Refining a nanobody against a staphylococcal toxin domain protein

The target is a Staphylococcus protein containing a bacterial toxin 50 domain, possibly represented here by one domain alone.

Target sequence: MKGKQTPSYTLLKNDELNKMLNQKFGTGRLIIENERKWKNKEIINFGQIIGKYYIDGKFIETKWGTVHYSKTGSHIIPNGKEGK

Starting nanobody: QVQLVESGGGVVQPGRSLRLSCAASGSNFRIKGAGWYRQAPGKQRELVASINFNGGSTNYADSVKGRFTISRDNSKNTMYLQMNSLKPEDTAVYYCYALVNPSGNSFFGYLEYYWGQGTQVTVSS

Co-folded model of the target and the binder:
Amino acid sequence: MKGKQTPSYTLLKNDELNKMLNQKFGTGRLIIENERKWKNKEIINFGQIIGKYYIDGKFIETKWGTVHYSKTGSHIIPNGKEGK
Amino acid sequence: QVQLVESGGGVVQPGRSLRLSCAASGSNFRIKGAGWYRQAPGKQRELVASINFNGGSTNYADSVKGRFTISRDNSKNTMYLQMNSLKPEDTAVYYCYALVNPSGNSFFGYLEYYWGQGTQVTVSS
């Protein structure tokens, strides 16, 4: 049986990620349900490597991340191109 | 709280231009990012153009690059979409959207999403 794999992770410090996000938020693809309900998520190409994501047994560097917005803050989950 | 009103849509011939406006109104808010989606009959909404109000970074769909330009006027809380060299494929309802800090709070993660009612653009001979 194969063990559980670690989730995606960022390679940059929070201050650097927040600076990049501050320059890029709103320019990506908003995740909208039923054409009107924003899910407080946005997929952004940050233009530089921000982290790694796990697919097909390996960790891959990525410029892409899904931003999760909340009233207490936001965080970035690295993922494949266009949120894959 | 915040209302978005689009204007500038209409019926035009191919090759012509239109300028869409999106005006935001309300009390005690700050726009942090905005853009335009469009939806043609039978198709999913497509992000057309977007702009970050902090740094001015923009993004465009490949199908409109070089023809459309998004801009803003912060003093009027208004965003514009200049649409040049219009094609029949640009026919759609165009919706503006905005990500807004509704209390003027500078805390980055506190954003609300607002969506306009849409304006029809029809490009046909």

The site runs from the target's helical N22, Q23 and K24 through loop residues including F25, G26, T27, L30, I32 and W38, and also takes in Y69, S70 and K71. Numbering is sequential along each chain, not by an antibody scheme.

All structures here are computational predictions, and every outcome is calculated from their interfaces rather than measured. Each variant makes two swaps in the nanobody and is compared with the running best, initially the starting design.

1. Does Y97W+L111I bring about stronger predicted binding? Result: No, it roughly matches the start, which stays. In CDR3, W97 still touches target L30 but loses tyrosine's hydrogen bond to the target's G26 backbone. Position 111 trades target Y69 for F25 and W38, so gains may offset losses.

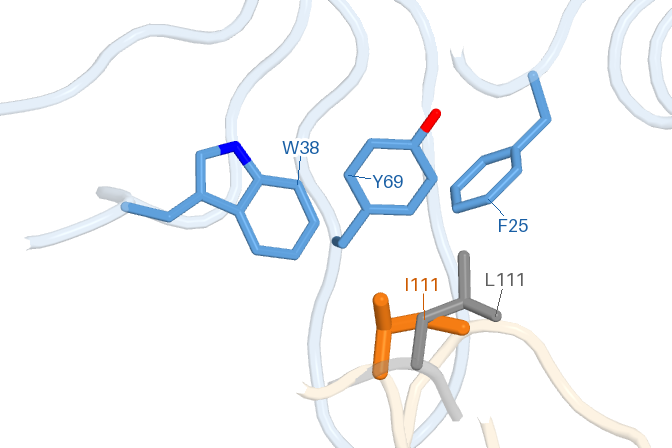
L111I near target F25, W38 and Y69, with the old side chain gray, the new orange and target residues blue. Here and below, any dashes link polar atoms that lie close in one sampled model; a bond that most other predictions lack is treated as absent in the text.

2. Could F108P+Y110V give the binder a tighter hold? Result: Yes, a tighter predicted hold, making this the running best. CDR3 position 108 leaves target L21, N22 and F25 for G73, V110 keeps target K71, and framework W115 gains target R36. Proline may stiffen the loop usefully, but neither swap is isolated.

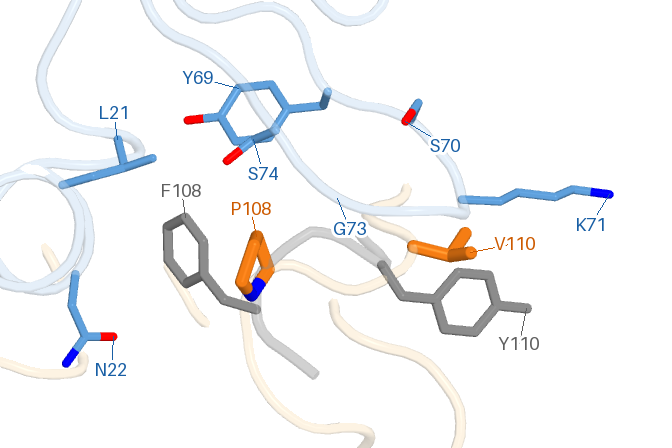
F108P+Y110V near target L21, N22, K71 and G73.

3. N52E+Y97V: keep or toss? Result: Toss; predicted binding worsens greatly. N52 in CDR2 normally hydrogen-bonds to the target backbone at N22 and F25, and Y97 at G26. The variant cannot be placed reliably, perhaps because neither new side chain can donate a hydrogen bond.

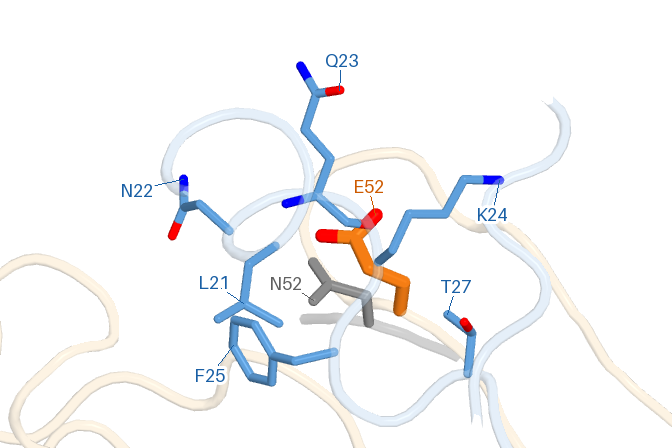
N52E near target N22, Q23 and F25.

4. Is L99S+Y113W better, worse or the same for binding? Result: Worse, by prediction. Both original CDR3 residues lie against target L30 and W38. The new arrangement is uncertain, though serine offers less hydrophobic surface and tryptophan needs more room.

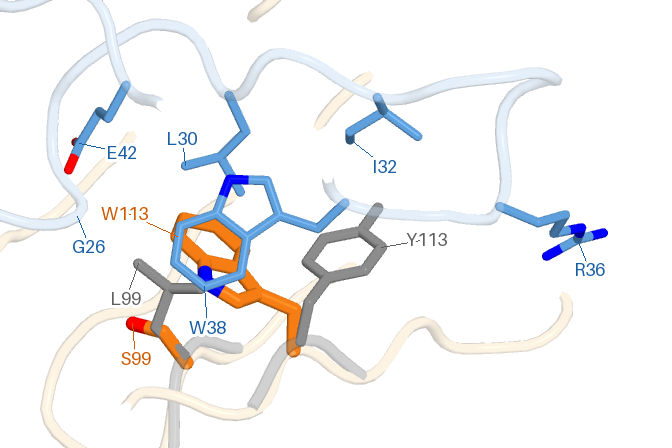
L99S+Y113W laid onto the earlier pose, near target L30, I32 and W38.

5. Does L99A+G109S help or hurt? Result: It hurts predicted binding. In CDR3, S109 gains a backbone-to-backbone hydrogen bond with target S70, which glycine only grazes, but A99 loses target L30 and W38. The missing hydrophobic contact probably outweighs the new bond.

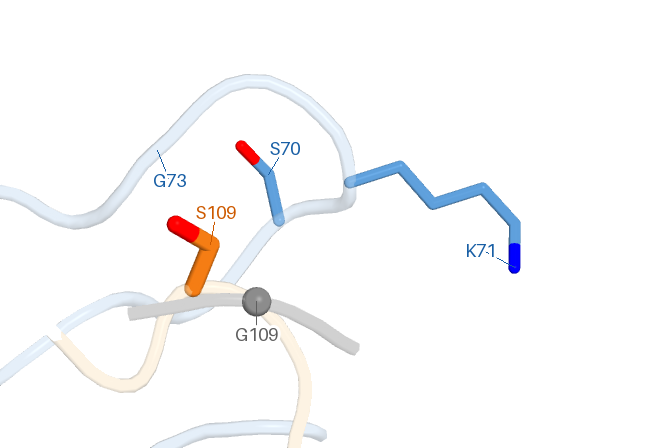
G109S near target S70, K71 and G73.

6. If we swap in G55S+S57Y, does the binder hold on differently? Result: Yes, far better in the model, and this becomes the running best. In CDR2, S55 hydrogen-bonds to the target's Q23 backbone, where glycine has no lasting contact. Y57 gives up serine's bond to that backbone but covers target Q23, K24 and T27 and hydrogen-bonds to K24. Together they seem to preserve an anchor while adding buried surface.

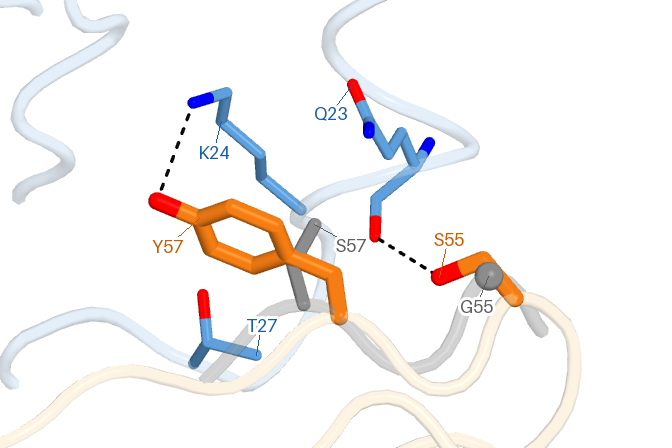
G55S+S57Y near target Q23, K24 and T27.

7. Does K32G+Y113L bring about stronger binding? Result: Yes, stronger binding is predicted, and both swaps carry forward. G32 in CDR1 largely releases target F25, while L113 keeps tyrosine's contacts with target L30, I32 and W38. Framework Q39 gains a hydrogen bond to target E35, and W115 reaches target I32. Smaller side chains may let the framework settle in, although binder R45 now approaches the similarly positive target R36.

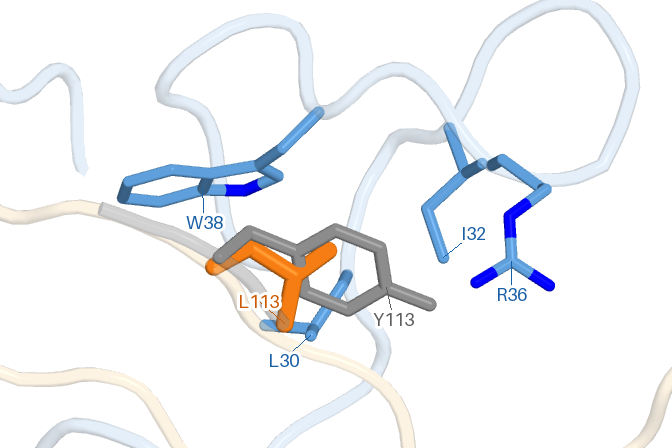
Y113L near target L30, I32 and W38.

8. Could Y57F+L99F tighten the hold? Result: No, the predicted hold is looser. F57 loses target Q23. F99 adds target G26, but binder L111 loses target W38 and W115 loses a hydrogen bond to the target's R36 backbone, suggesting that the ring displaces its neighbors.

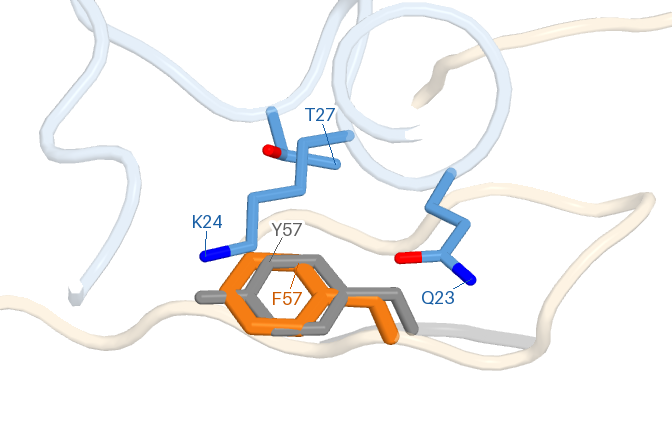
Y57F near target Q23, K24 and T27.

9. Y57F+G109K: keep or toss? Result: Either; predicted binding is about the same, so the running best stays. F57 retains target Q23, K24 and T27, and K109 meets target G73. The tyrosine hydroxyl looks dispensable, which points to L99F as the problem in variant 8.

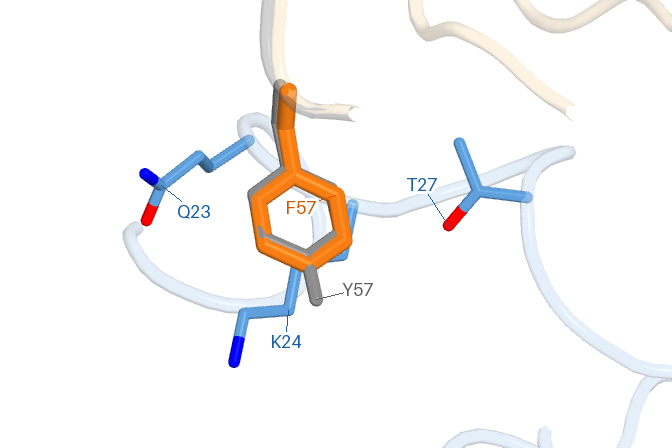
Y57F beside target Q23, K24 and T27.

10. Is S50A+L99F better, worse or the same as the running best? Result: Worse in the model. A50 in CDR2 lacks the hydroxyl that bonds to the target's T27 backbone. F99 adds target F25 and G26, yet binder W115 again loses its backbone bond. Either swap could contribute.

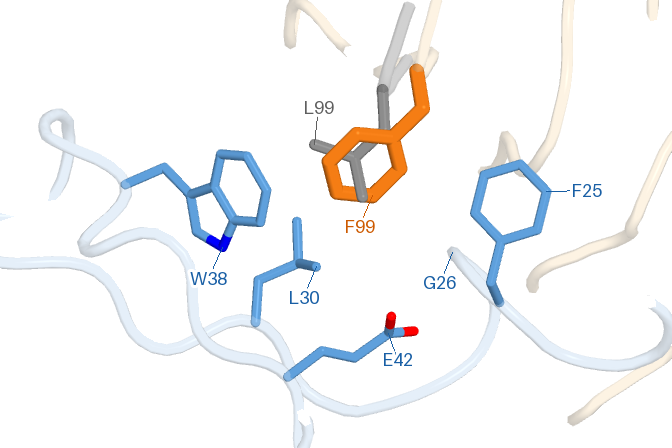
L99F near target F25, G26, L30 and W38.

11. Does I51Q+N52Q help or hurt? Result: Neither, by prediction, and the running best stands. CDR2 position 51 only skims target T27 either way. The longer Q52 keeps the backbone bond to target F25 and loses those to N22 and Q23, perhaps compensating through wider contact with target K24 and T27.

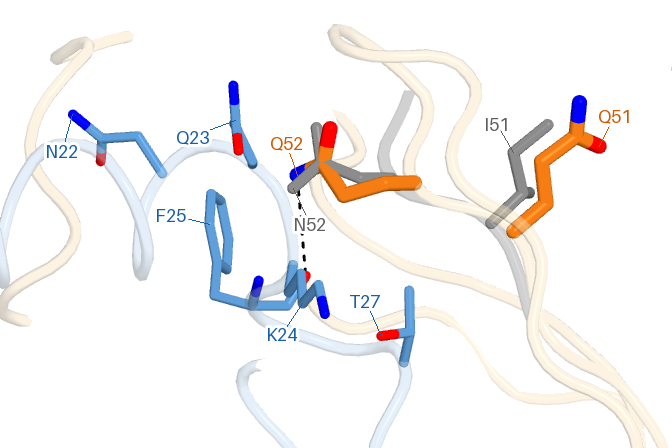
I51Q+N52Q near target N22, Q23, F25 and T27.

12. If we swap in Y57S+L99F, does the hold change? Result: Yes, the modelled hold weakens. S57 scarcely reaches target Q23, K24 and T27, which the ring normally covers. F99 once more comes with the loss of binder W115's backbone bond, so both swaps are suspect.

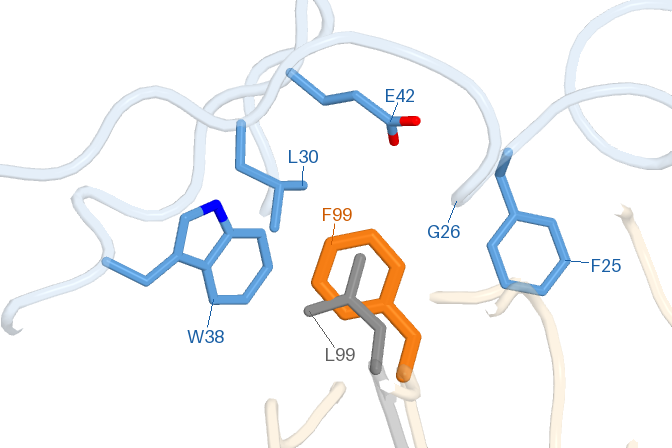
L99F beside target G26, L30 and W38.

13. Does S50L+P108I bring about stronger binding? Result: No, predicted binding weakens sharply. L50 loses the bond to target T27, and I108 loses proline's current contact, target Y69. The binder shifts, breaking framework Y37's bond to the target's L30 backbone. Leucine may fit poorly in serine's small polar niche.

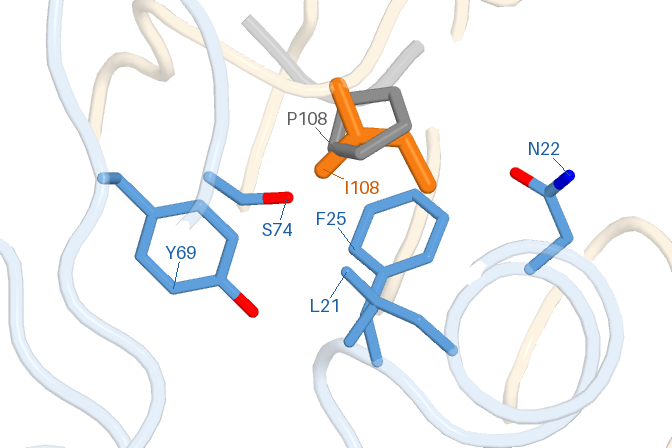
P108I near target L21, F25 and Y69.

14. Could P108N+V110F give a tighter hold? Result: No, the predicted hold stays similar, and neither swap is kept. N108 leaves target Y69, while F110 meets target K71 just as valine does. This part of CDR3 seems fairly tolerant.

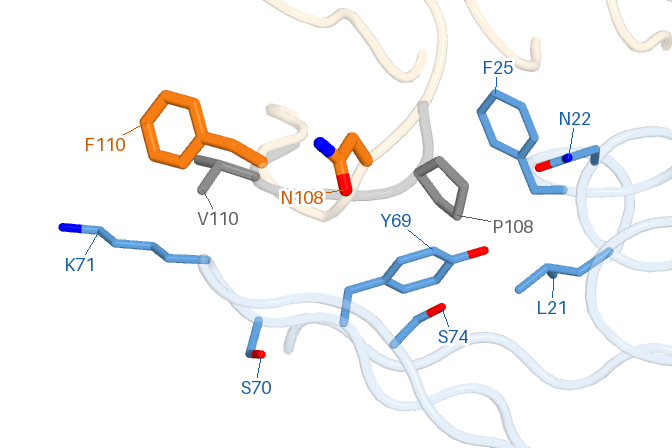
P108N+V110F near target Y69, S70 and K71.

15. S50Y+N59T: keep or toss? Result: Toss; computed binding worsens. T59 in CDR2 preserves asparagine's bond to the target's T27 backbone. Position 50 moves its backbone bond from target T27 to F25, while binder Y37 loses its bond to target L30 and Y57 loses target T27. The added bulk probably disturbs nearby contacts.

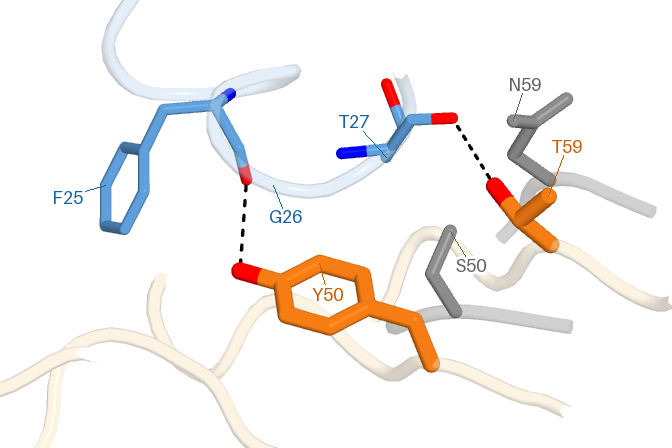
S50Y+N59T near target F25, G26 and T27.

16. Is G32S+Y57S better, worse or the same for binding? Result: Far worse, by prediction. S32 rests against target F25, but S57 loses nearly all the ring's contacts, the binder shifts, and its F107 leaves target F25. As in variant 12, removing the ring is a plausible cause.

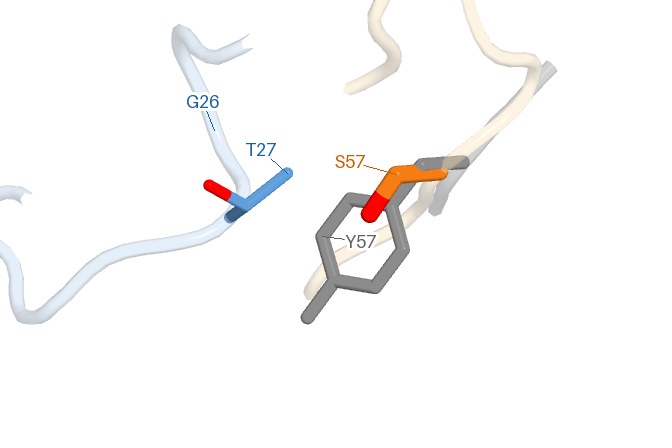
Y57S near target G26 and T27, with the old binder laid onto the new pose.

17. Does Y97K+L99Q help or hurt? Result: It hurts predicted binding badly. No dependable placement emerges, so the new contacts are unknown. Charged and polar side chains are presumably poor substitutes for those covering the target's hydrophobic L30 and W38.

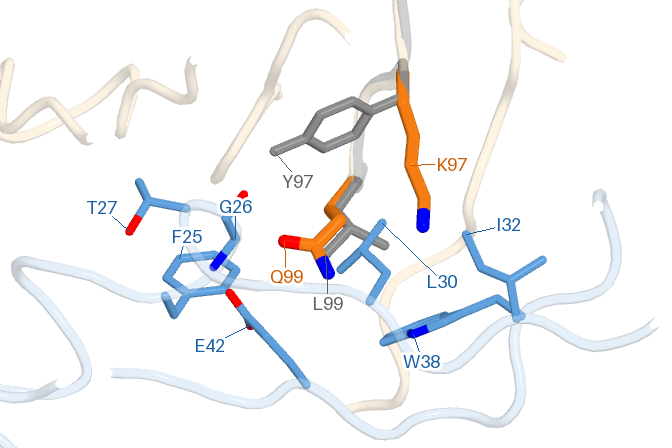
Y97K+L99Q laid onto the earlier pose, near target G26, L30 and W38.

18. If we swap in G32Q+L113I, does the binder hold on differently? Result: Yes, it is predicted to lose some grip. Q32 gains fuller contact with target F25, but I113 keeps only target W38, dropping L30 and I32. Isoleucine branches nearer the backbone than leucine and may span this patch less well.

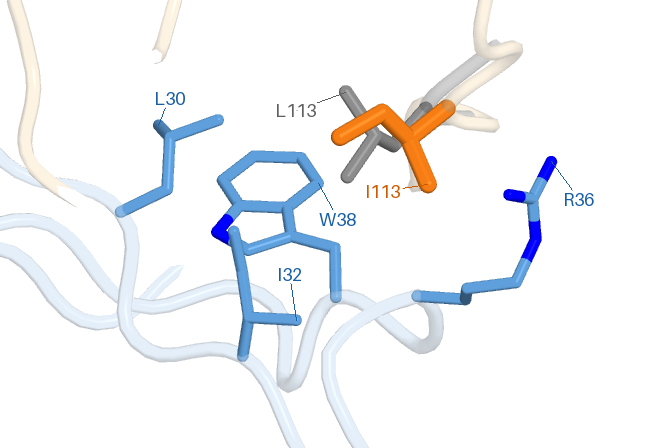
L113I near target L30, I32 and W38.

19. Does L99E+P108N bring about stronger binding? Result: No, predicted binding weakens. E99 trades target L30 for F25 and brings a negative charge near target E42. N108 leaves target Y69, but that is tolerated in variant 14, making glutamate the likelier cause.

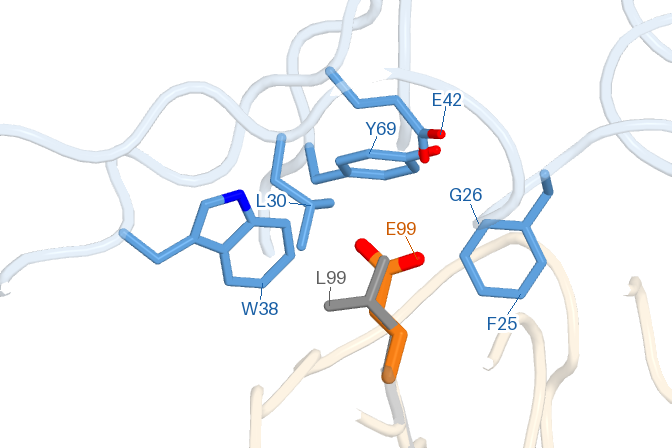
L99E near target F25, L30, W38 and E42.

The overall best is variant 7, which carries K32G+G55S+S57Y+F108P+Y110V+Y113L. Its interface is modelled with confidence, and it is predicted to bind far better than the start.

Final nanobody: QVQLVESGGGVVQPGRSLRLSCAASGSNFRIGGAGWYRQAPGKQRELVASINFNSGYTNYADSVKGRFTISRDNSKNTMYLQMNSLKPEDTAVYYCYALVNPSGNSFPGVLELYWGQGTQVTVSS

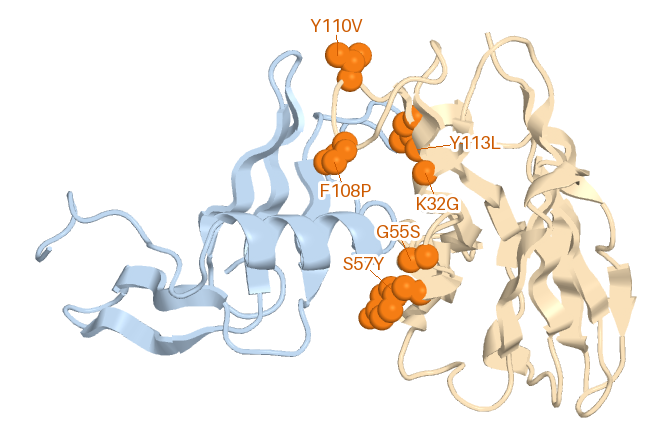
The final complex, with the target pale blue, the binder pale orange and side chains that differ from the start as orange spheres.

What does this target want from a binder? Because the swaps come in pairs, single-position preferences are inferences. The predictions favor well-fitted hydrophobic cover for target L30, I32 and W38, supplied by leucines at binder positions 99 and 113 and supported by Y97 and W115. Along target N22 to T27, they favor backbone hydrogen bonds from a small S50, an amide at 52 and S55, with an aromatic ring at 57. Framework Y37 and Q39 add further hydrogen bonds. Glycine serves well at binder position 32, and positions 108 to 110 allow some variety.

The predictions argue against bulk at binder position 50, losing the rings at 57 or 97, isoleucine at 113, and a small, polar, charged or aromatic replacement for L99.